Reading a nanobody interface on a ferritin-like diiron protein

The target is a ferritin-like diiron domain-containing protein from unclassified Candidatus Omnitrophota.

Target sequence: MALDKGKIIKLMNEGLAMEYASQIQYLTQAAITTGPYADGLMARFAEIASDEMEHAKILRTRIAALGGVPTTKVGEIQIHKDSMQAVKINLRYERDTVDFYRKLLNLIPHDEVILYEAIEHVLQDSEEHVEELERLVGK

Starting nanobody, numbered sequentially along the chain: QLQLVESGGGLVQAGGSLRLSCTASGSTQVMGWFRQGPGKEREFVAVIGSHDGVIYYVDSVKGRFTISRDNAKNTLYLQMNSLKSEDTAVYYCAAIARVNGKVRMYWGKGTRVTVSS

Here is the predicted structure of the unmutated complex.
Amino acid sequence: MALDKGKIIKLMNEGLAMEYASQIQYLTQAAITTGPYADGLMARFAEIASDEMEHAKILRTRIAALGGVPTTKVGEIQIHKDSMQAVKINLRYERDTVDFYRKLLNLIPHDEVILYEAIEHVLQDSEEHVEELERLVGK
Amino acid sequence: QLQLVESGGGLVQAGGSLRLSCTASGSTQVMGWFRQGPGKEREFVAVIGSHDGVIYYVDSVKGRFTISRDNAKNTLYLQMNSLKSEDTAVYYCAAIARVNGKVRMYWGKGTRVTVSS
Repeated sequence: MALDKGKIIKLMNEGLAMEYASQIQYLTQAAITTGPYADGLMARFAEIASDEMEHAKILRTRIAALGGVPTTKVGEIQIHKDSMQAVKINLRYERDTVDFYRKLLNLIPHDEVILYEAIEHVLQDSEEHVEELERLVGK
Repeated sequence: QLQLVESGGGLVQAGGSLRLSCTASGSTQVMGWFRQGPGKEREFVAVIGSHDGVIYYVDSVKGRFTISRDNAKNTLYLQMNSLKSEDTAVYYCAAIARVNGKVRMYWGKGTRVTVSS
């Protein structure tokens, strides 16, 4: 299957906007979260925010390599100060992110090794975030 | 332990300008500004990534505030122009950094900004 560069660049820029939003959302929630387990959640949210920063770097690099221009748009941000509501919001966001990257990965031929592995890595990290957040809500 | 020290706060008339600084004792991955006004909850103001330079502002300060950093000095800046009374707050520097293999969020003690009518 030949790579549709225009479509892939468009989707990767949608993902990049999601990663920017996620980074800011986790950083802000780490700063304002209150209630049960707030200290542990602050540490966990900060760690995930750092992961989202690395995902954004990966996406920018791969978009440029395909001849695209990385977006500066930031996706939708949802913030809640209550600790359990923050976890539930982030869990839903991460599940949507996993679904997004699974669909994107299906459009990338396996012989596009660098691109395929870059998107697979971002997907794997997002799946790990889902698992961790599911443990926090009691799954 | 990473330490963050803010400076530059003070009293200023509405329409005026202030420049805040925050010096980190080591390398950071992300730095940003938060503020807490009288009787209000802490709110996000602006963030900048250490490597990618990505900048985001809360809508209420866009066009008036400029975040920047000097990586060589581990220093974060916030240039605040066209100040309004609603900008009165304690401004906090925050950073995400990896220290001893763990990623953590760090806070400064804050610097007070008062905007008089």

All structures and binding effects described here are computed predictions, not measurements.

The first design makes the replacement H51E, at a binder histidine with no steady target contact. Is it predicted to retain less affinity than the starting nanobody? No, it holds far more, and becomes the incumbent, the best design so far and the base for further changes. E51 forms a salt bridge with target R60. An acid plausibly suits this basic patch, though losing the histidine may also matter.

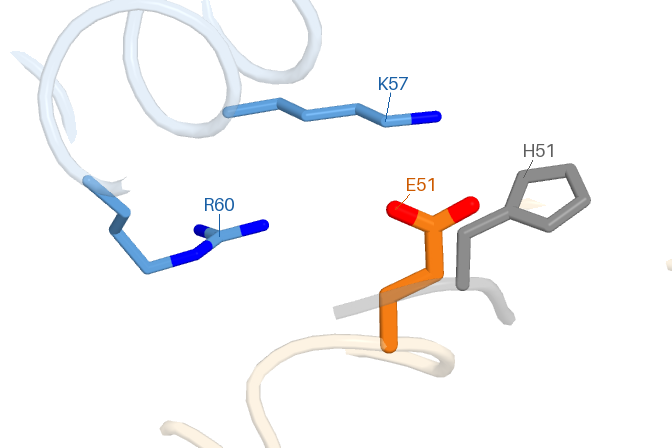
H51E beside target K57 and R60, with the old side chain gray, the new one orange and target residues blue. In every panel, a dashed line is a polar contact in that particular model; the text follows the consensus of the predictions, so the two can differ.

Binder I96 rests against target L27 and A46. Where does I96L stand relative to the incumbent in predicted binding? It comes out ahead and is carried forward. Leucine keeps both contacts and adds target A49 and M53. The two side chains are the same size, so branching farther from the backbone probably fits this nonpolar surface better.

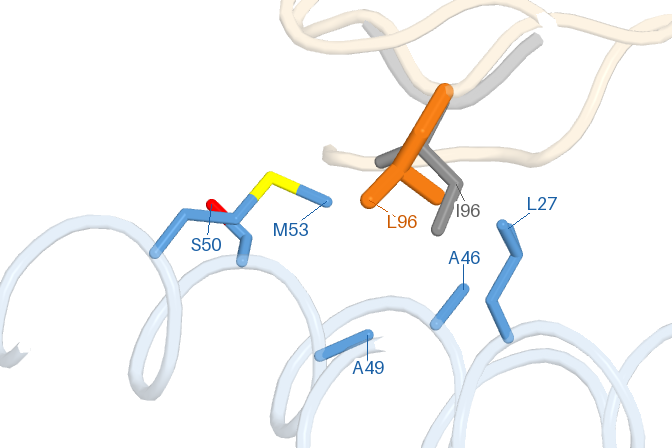
I96L with target L27, A46, A49, S50 and M53.

Binder G49 has no side chain and no lasting contact with the target. Does G49L leave the target more firmly bound in the model? Yes, more firmly, and it is kept. Leucine meets target Y20 and Q23, apparently filling space that glycine leaves empty. Elsewhere, binder V54 gains target T72, while binder V30 loses target M53.

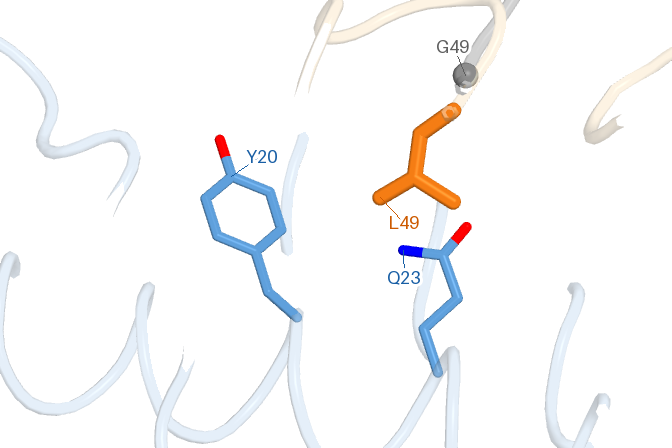
G49L with target Y20 and Q23.

The next design pairs V30F with M105L. Binder V30 only grazes target Q23 and L27, while M105 lies against target L27 and A31. Is the pair expected to retain less affinity than the incumbent? No, about the same, and it is not adopted. F30 reaches target L27 and M53, and L105 covers target L27, A30 and A31. The added contacts bring no net benefit, though opposing effects could be hidden within the pair.

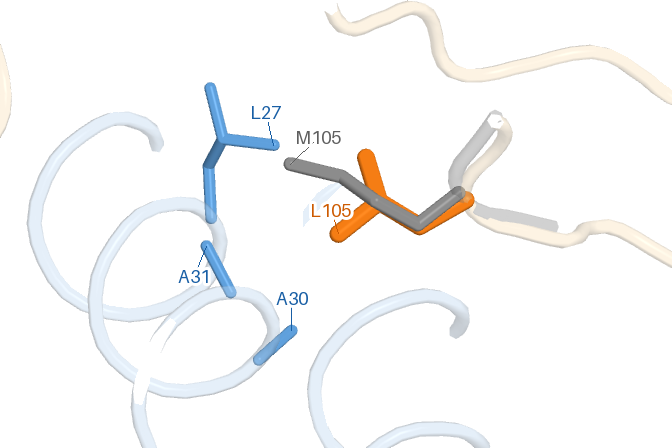
M105L with target L27, A30 and A31.

Binder Q29 hydrogen-bonds to target S50 and leans on M53. Where does the prediction place Q29L? Level with the incumbent, so glutamine stays. Leucine keeps the M53 contact but gives up the hydrogen bond. Either that bond is worth little, or a greasier partner for the methionine makes up for it.

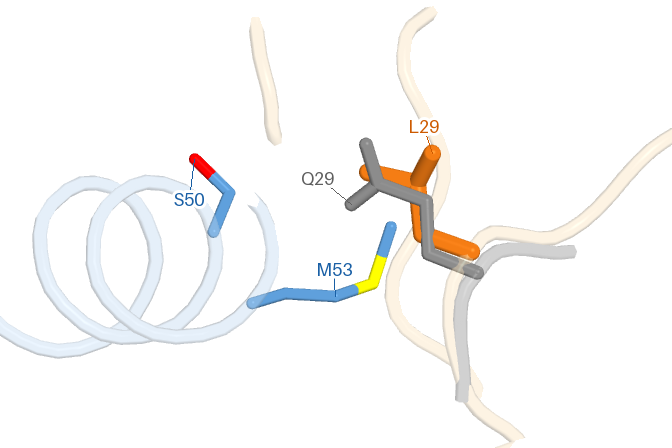
Q29L with target S50 and M53.

L49H and D52G arrive together. Binder L49 touches target Y20 and Q23, and D52 lies against target R60 in a salt bridge. Is the target predicted to be held more firmly? No, less firmly, and the incumbent stands. H49 contacts target Q23 and M53, G52 has no steady partner, and binder V54 loses target T72. Losing the leucine's fit or the charge pair could each explain the drop, and this design cannot separate them.

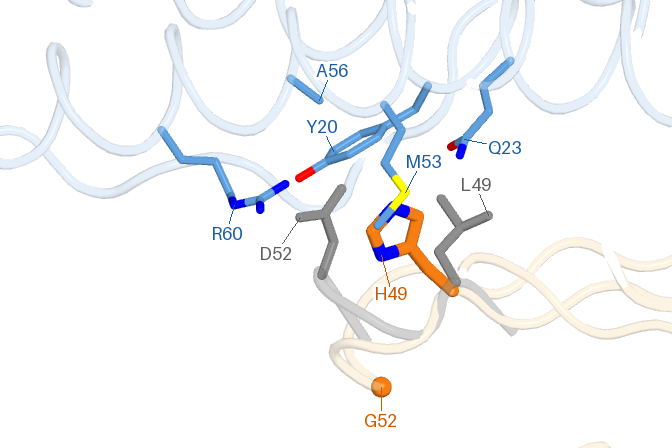
L49H and D52G with target Y20, Q23, M53, A56 and R60.

E51W and D52W exchange two binder acids for tryptophans. In the incumbent's model, E51 now only brushes target K57, while D52 makes the salt bridge with R60. Does this design retain less predicted affinity? No, about the same, and the acids stay. W51 finds no steady contact, but W52 spreads across target Y20, A56, K57 and R60, and binder V103 gains target A46. Broad aromatic contact may be compensating for the lost charge pair.

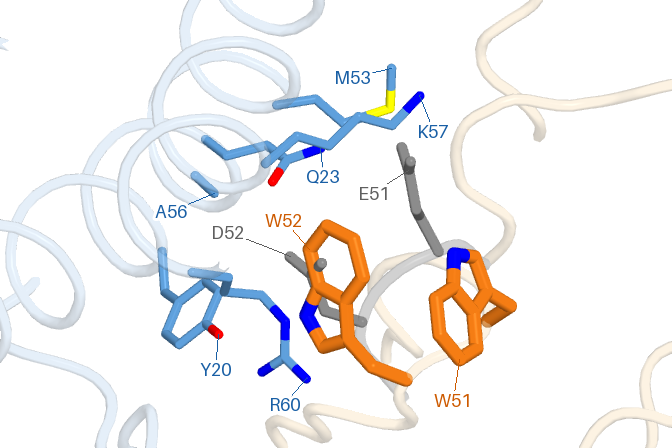
E51W and D52W with target Y20, Q23, M53, A56, K57 and R60.

Binder V47 sits against target I24. How does V47F compare with the incumbent in computed binding? The two are about level, so valine remains. Phenylalanine contacts target L27 instead of I24, and binder M105 loses target A31. The larger side chain seems to trade contacts without improving the overall fit.

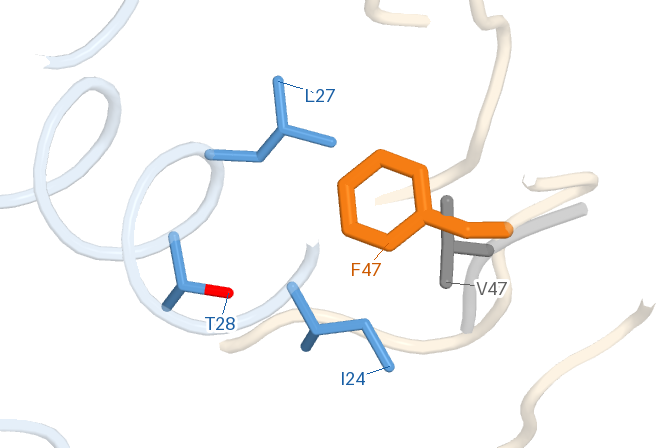
V47F with target I24, L27 and T28.

Another design combines I55T with M105L. Binder I55 makes no steady target contact, and M105 touches target L27 and A31. Does the modelled grip become firmer? Yes, and both replacements enter the incumbent. T55 just skims target V74, while L105 settles against target A30 and A31. These small shifts do not clearly explain the gain. M105L also appears in the level pairing with V30F, but neither I55T nor M105L is tested alone, so neither can take the credit.

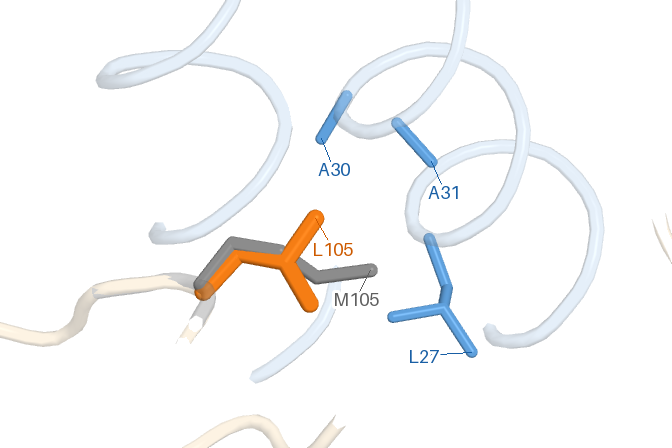
M105L with target L27, A30 and A31.

Y56D and L96T put smaller, polar residues at two binder positions. Y56 contacts target I24, V74 and I77, and L96 contacts target L27, A46 and A49. Is less affinity predicted than for the incumbent? Yes, less, and the pair is set aside. D56 keeps only I24, and T96 hardly reaches L27 and A46. Both nonpolar patches lose cover, so either replacement could contribute.

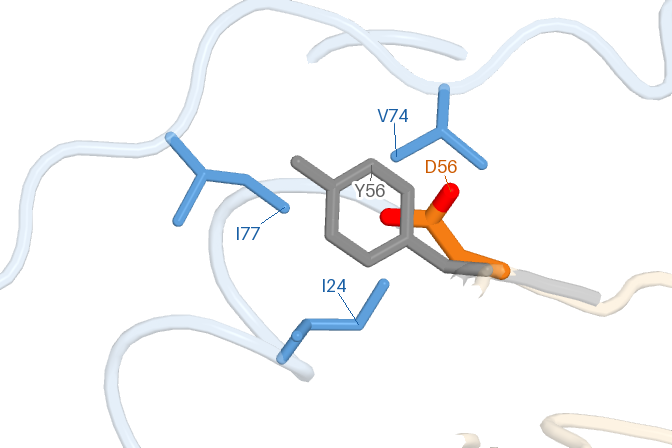
Y56D, from the paired design, with target I24, V74 and I77.

Now Y56D comes alone, removing the binder ring that lies against target I24, V74 and I77. Where does it stand in predicted binding? Behind the incumbent, which keeps its tyrosine. Aspartate makes only glancing contact with those residues. This replacement is therefore harmful by itself, probably because a short, charged side chain is a poor partner for a hydrophobic cluster.

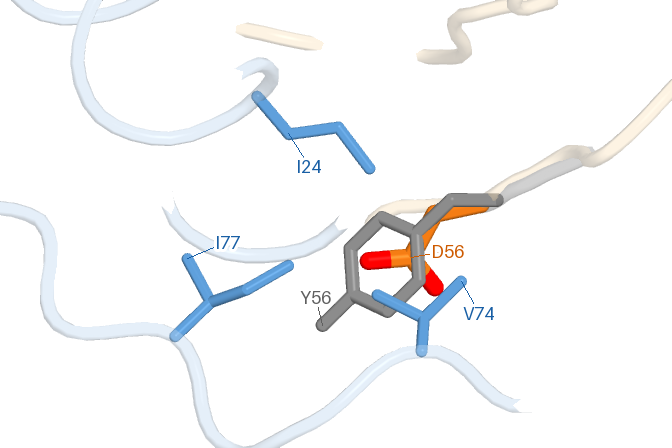
Y56D alone, with target I24, V74 and I77.

Q29L returns on the updated incumbent, where binder Q29 still hydrogen-bonds to target S50 and touches M53. Is the target expected to be bound more firmly this time? No, about as firmly, and glutamine again stays. Leucine retains just the M53 contact. Matching results in two backgrounds suggest that the hydrogen bond is dispensable.

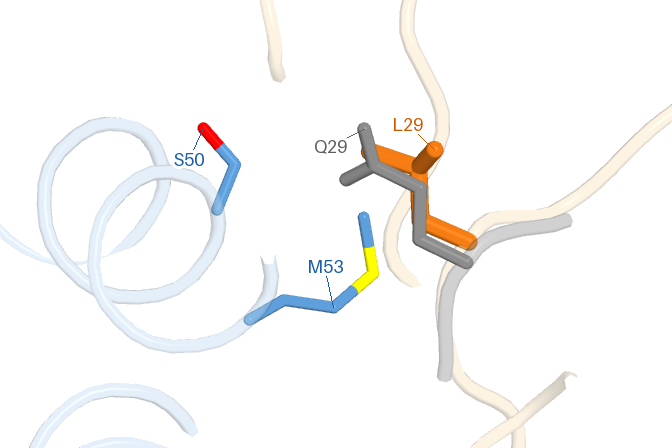
Q29L in the updated background, with target S50 and M53.

L49G restores the starting glycine where the binder's leucine meets target Y20 and Q23. Does it retain less computed affinity than the incumbent? Yes, so leucine stays. Glycine holds neither contact. This mirrors G49L and supports the inference that filling this space helps.

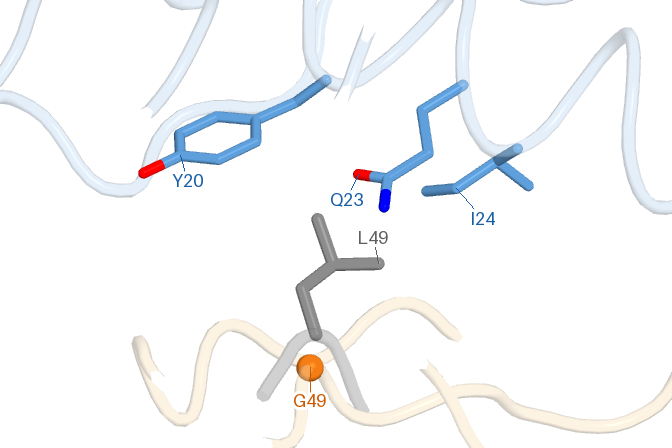
L49G with target Y20, Q23 and I24.

Binder V103 nestles against target A46, E47 and S50, with a backbone hydrogen bond to E47. Where does the model place V103W? Behind the incumbent, and it is dropped. Tryptophan touches target E47, S50 and M53, but loses A46 and the backbone bond. Binder Q29 also loses its bond to S50, L96 its contact with target L27, and R98 its salt bridge with E47. The bulky ring probably pushes its surroundings out of position.

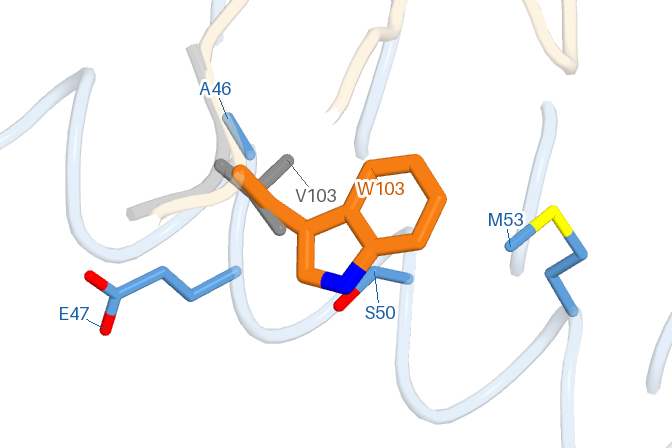
V103W with target A46, E47, S50 and M53.

V103Y tries a different ring in place of the same valine, beside target A46, E47 and S50. Is binding predicted to be firmer than the incumbent's? No, it is less firm, and valine remains. Tyrosine contacts only target S50 and M53. The backbone bond disappears, along with the same interactions of binder Q29, L96 and R98. Two aromatics causing similar disruption point to limited room here.

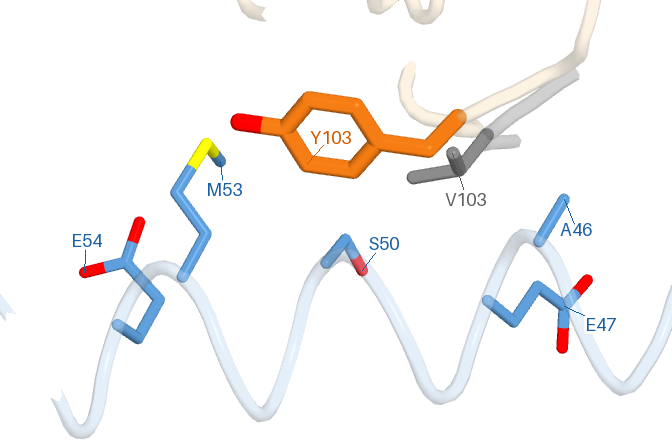
V103Y with target A46, E47, S50, M53 and E54.

Binder R98 forms a salt bridge with target E47. Does R98H retain less predicted affinity than the incumbent? No, about the same, and arginine stays. Histidine makes no steady contact, and the backbone bond from binder V103 to E47 also goes. The contacts do not explain this tolerance, but it suggests that losing these polar links is not enough to account for the results with rings at position 103.

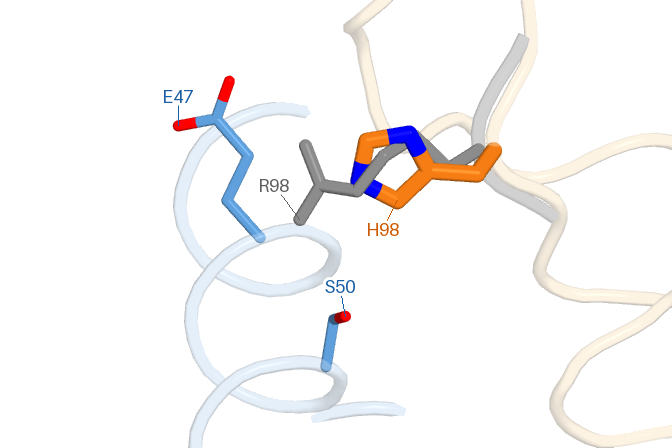
R98H with target E47 and S50.

The best design overall carries G49L, H51E, I55T, I96L and M105L. It is predicted to bind far better than the starting nanobody, and its interface is modelled with confidence.

Final sequence: QLQLVESGGGLVQAGGSLRLSCTASGSTQVMGWFRQGPGKEREFVAVILSEDGVTYYVDSVKGRFTISRDNAKNTLYLQMNSLKSEDTAVYYCAALARVNGKVRLYWGKGTRVTVSS

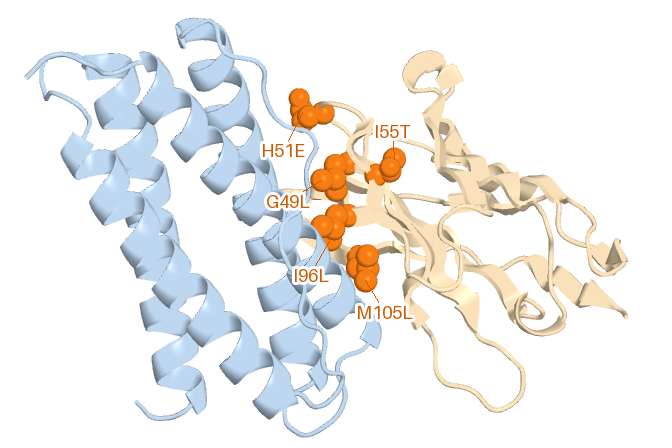
The whole final complex, with the target pale blue, the binder pale orange and the side chains that differ from the start as orange spheres.

Against this target, the predictions favor well-sized nonpolar side chains along the helices and neighboring loop. The clearest cases are binder L49 against target Y20 and Q23, binder L96 against target L27, A46 and A49, binder Y56 over target I24, V74 and I77, and a compact binder V103 beside target A46, E47 and S50. Binder T55 and L105 are favored as a pair. Binder F34, F44 and W107 add aromatic contacts and E41 pairs with target K81, but these positions go untested.

Near target K57 and R60, the predictions strongly favor glutamate over histidine at binder position 51, although D52 holds the R60 salt bridge in the final model and tryptophans at both positions do about as well as the acids. The polar bonds of binder Q29 and R98 appear replaceable, and extra bulk at binder position 47 brings no gain. What the predictions advise against is emptying position 49, putting a short acid at 56, or crowding 103 with an aromatic ring.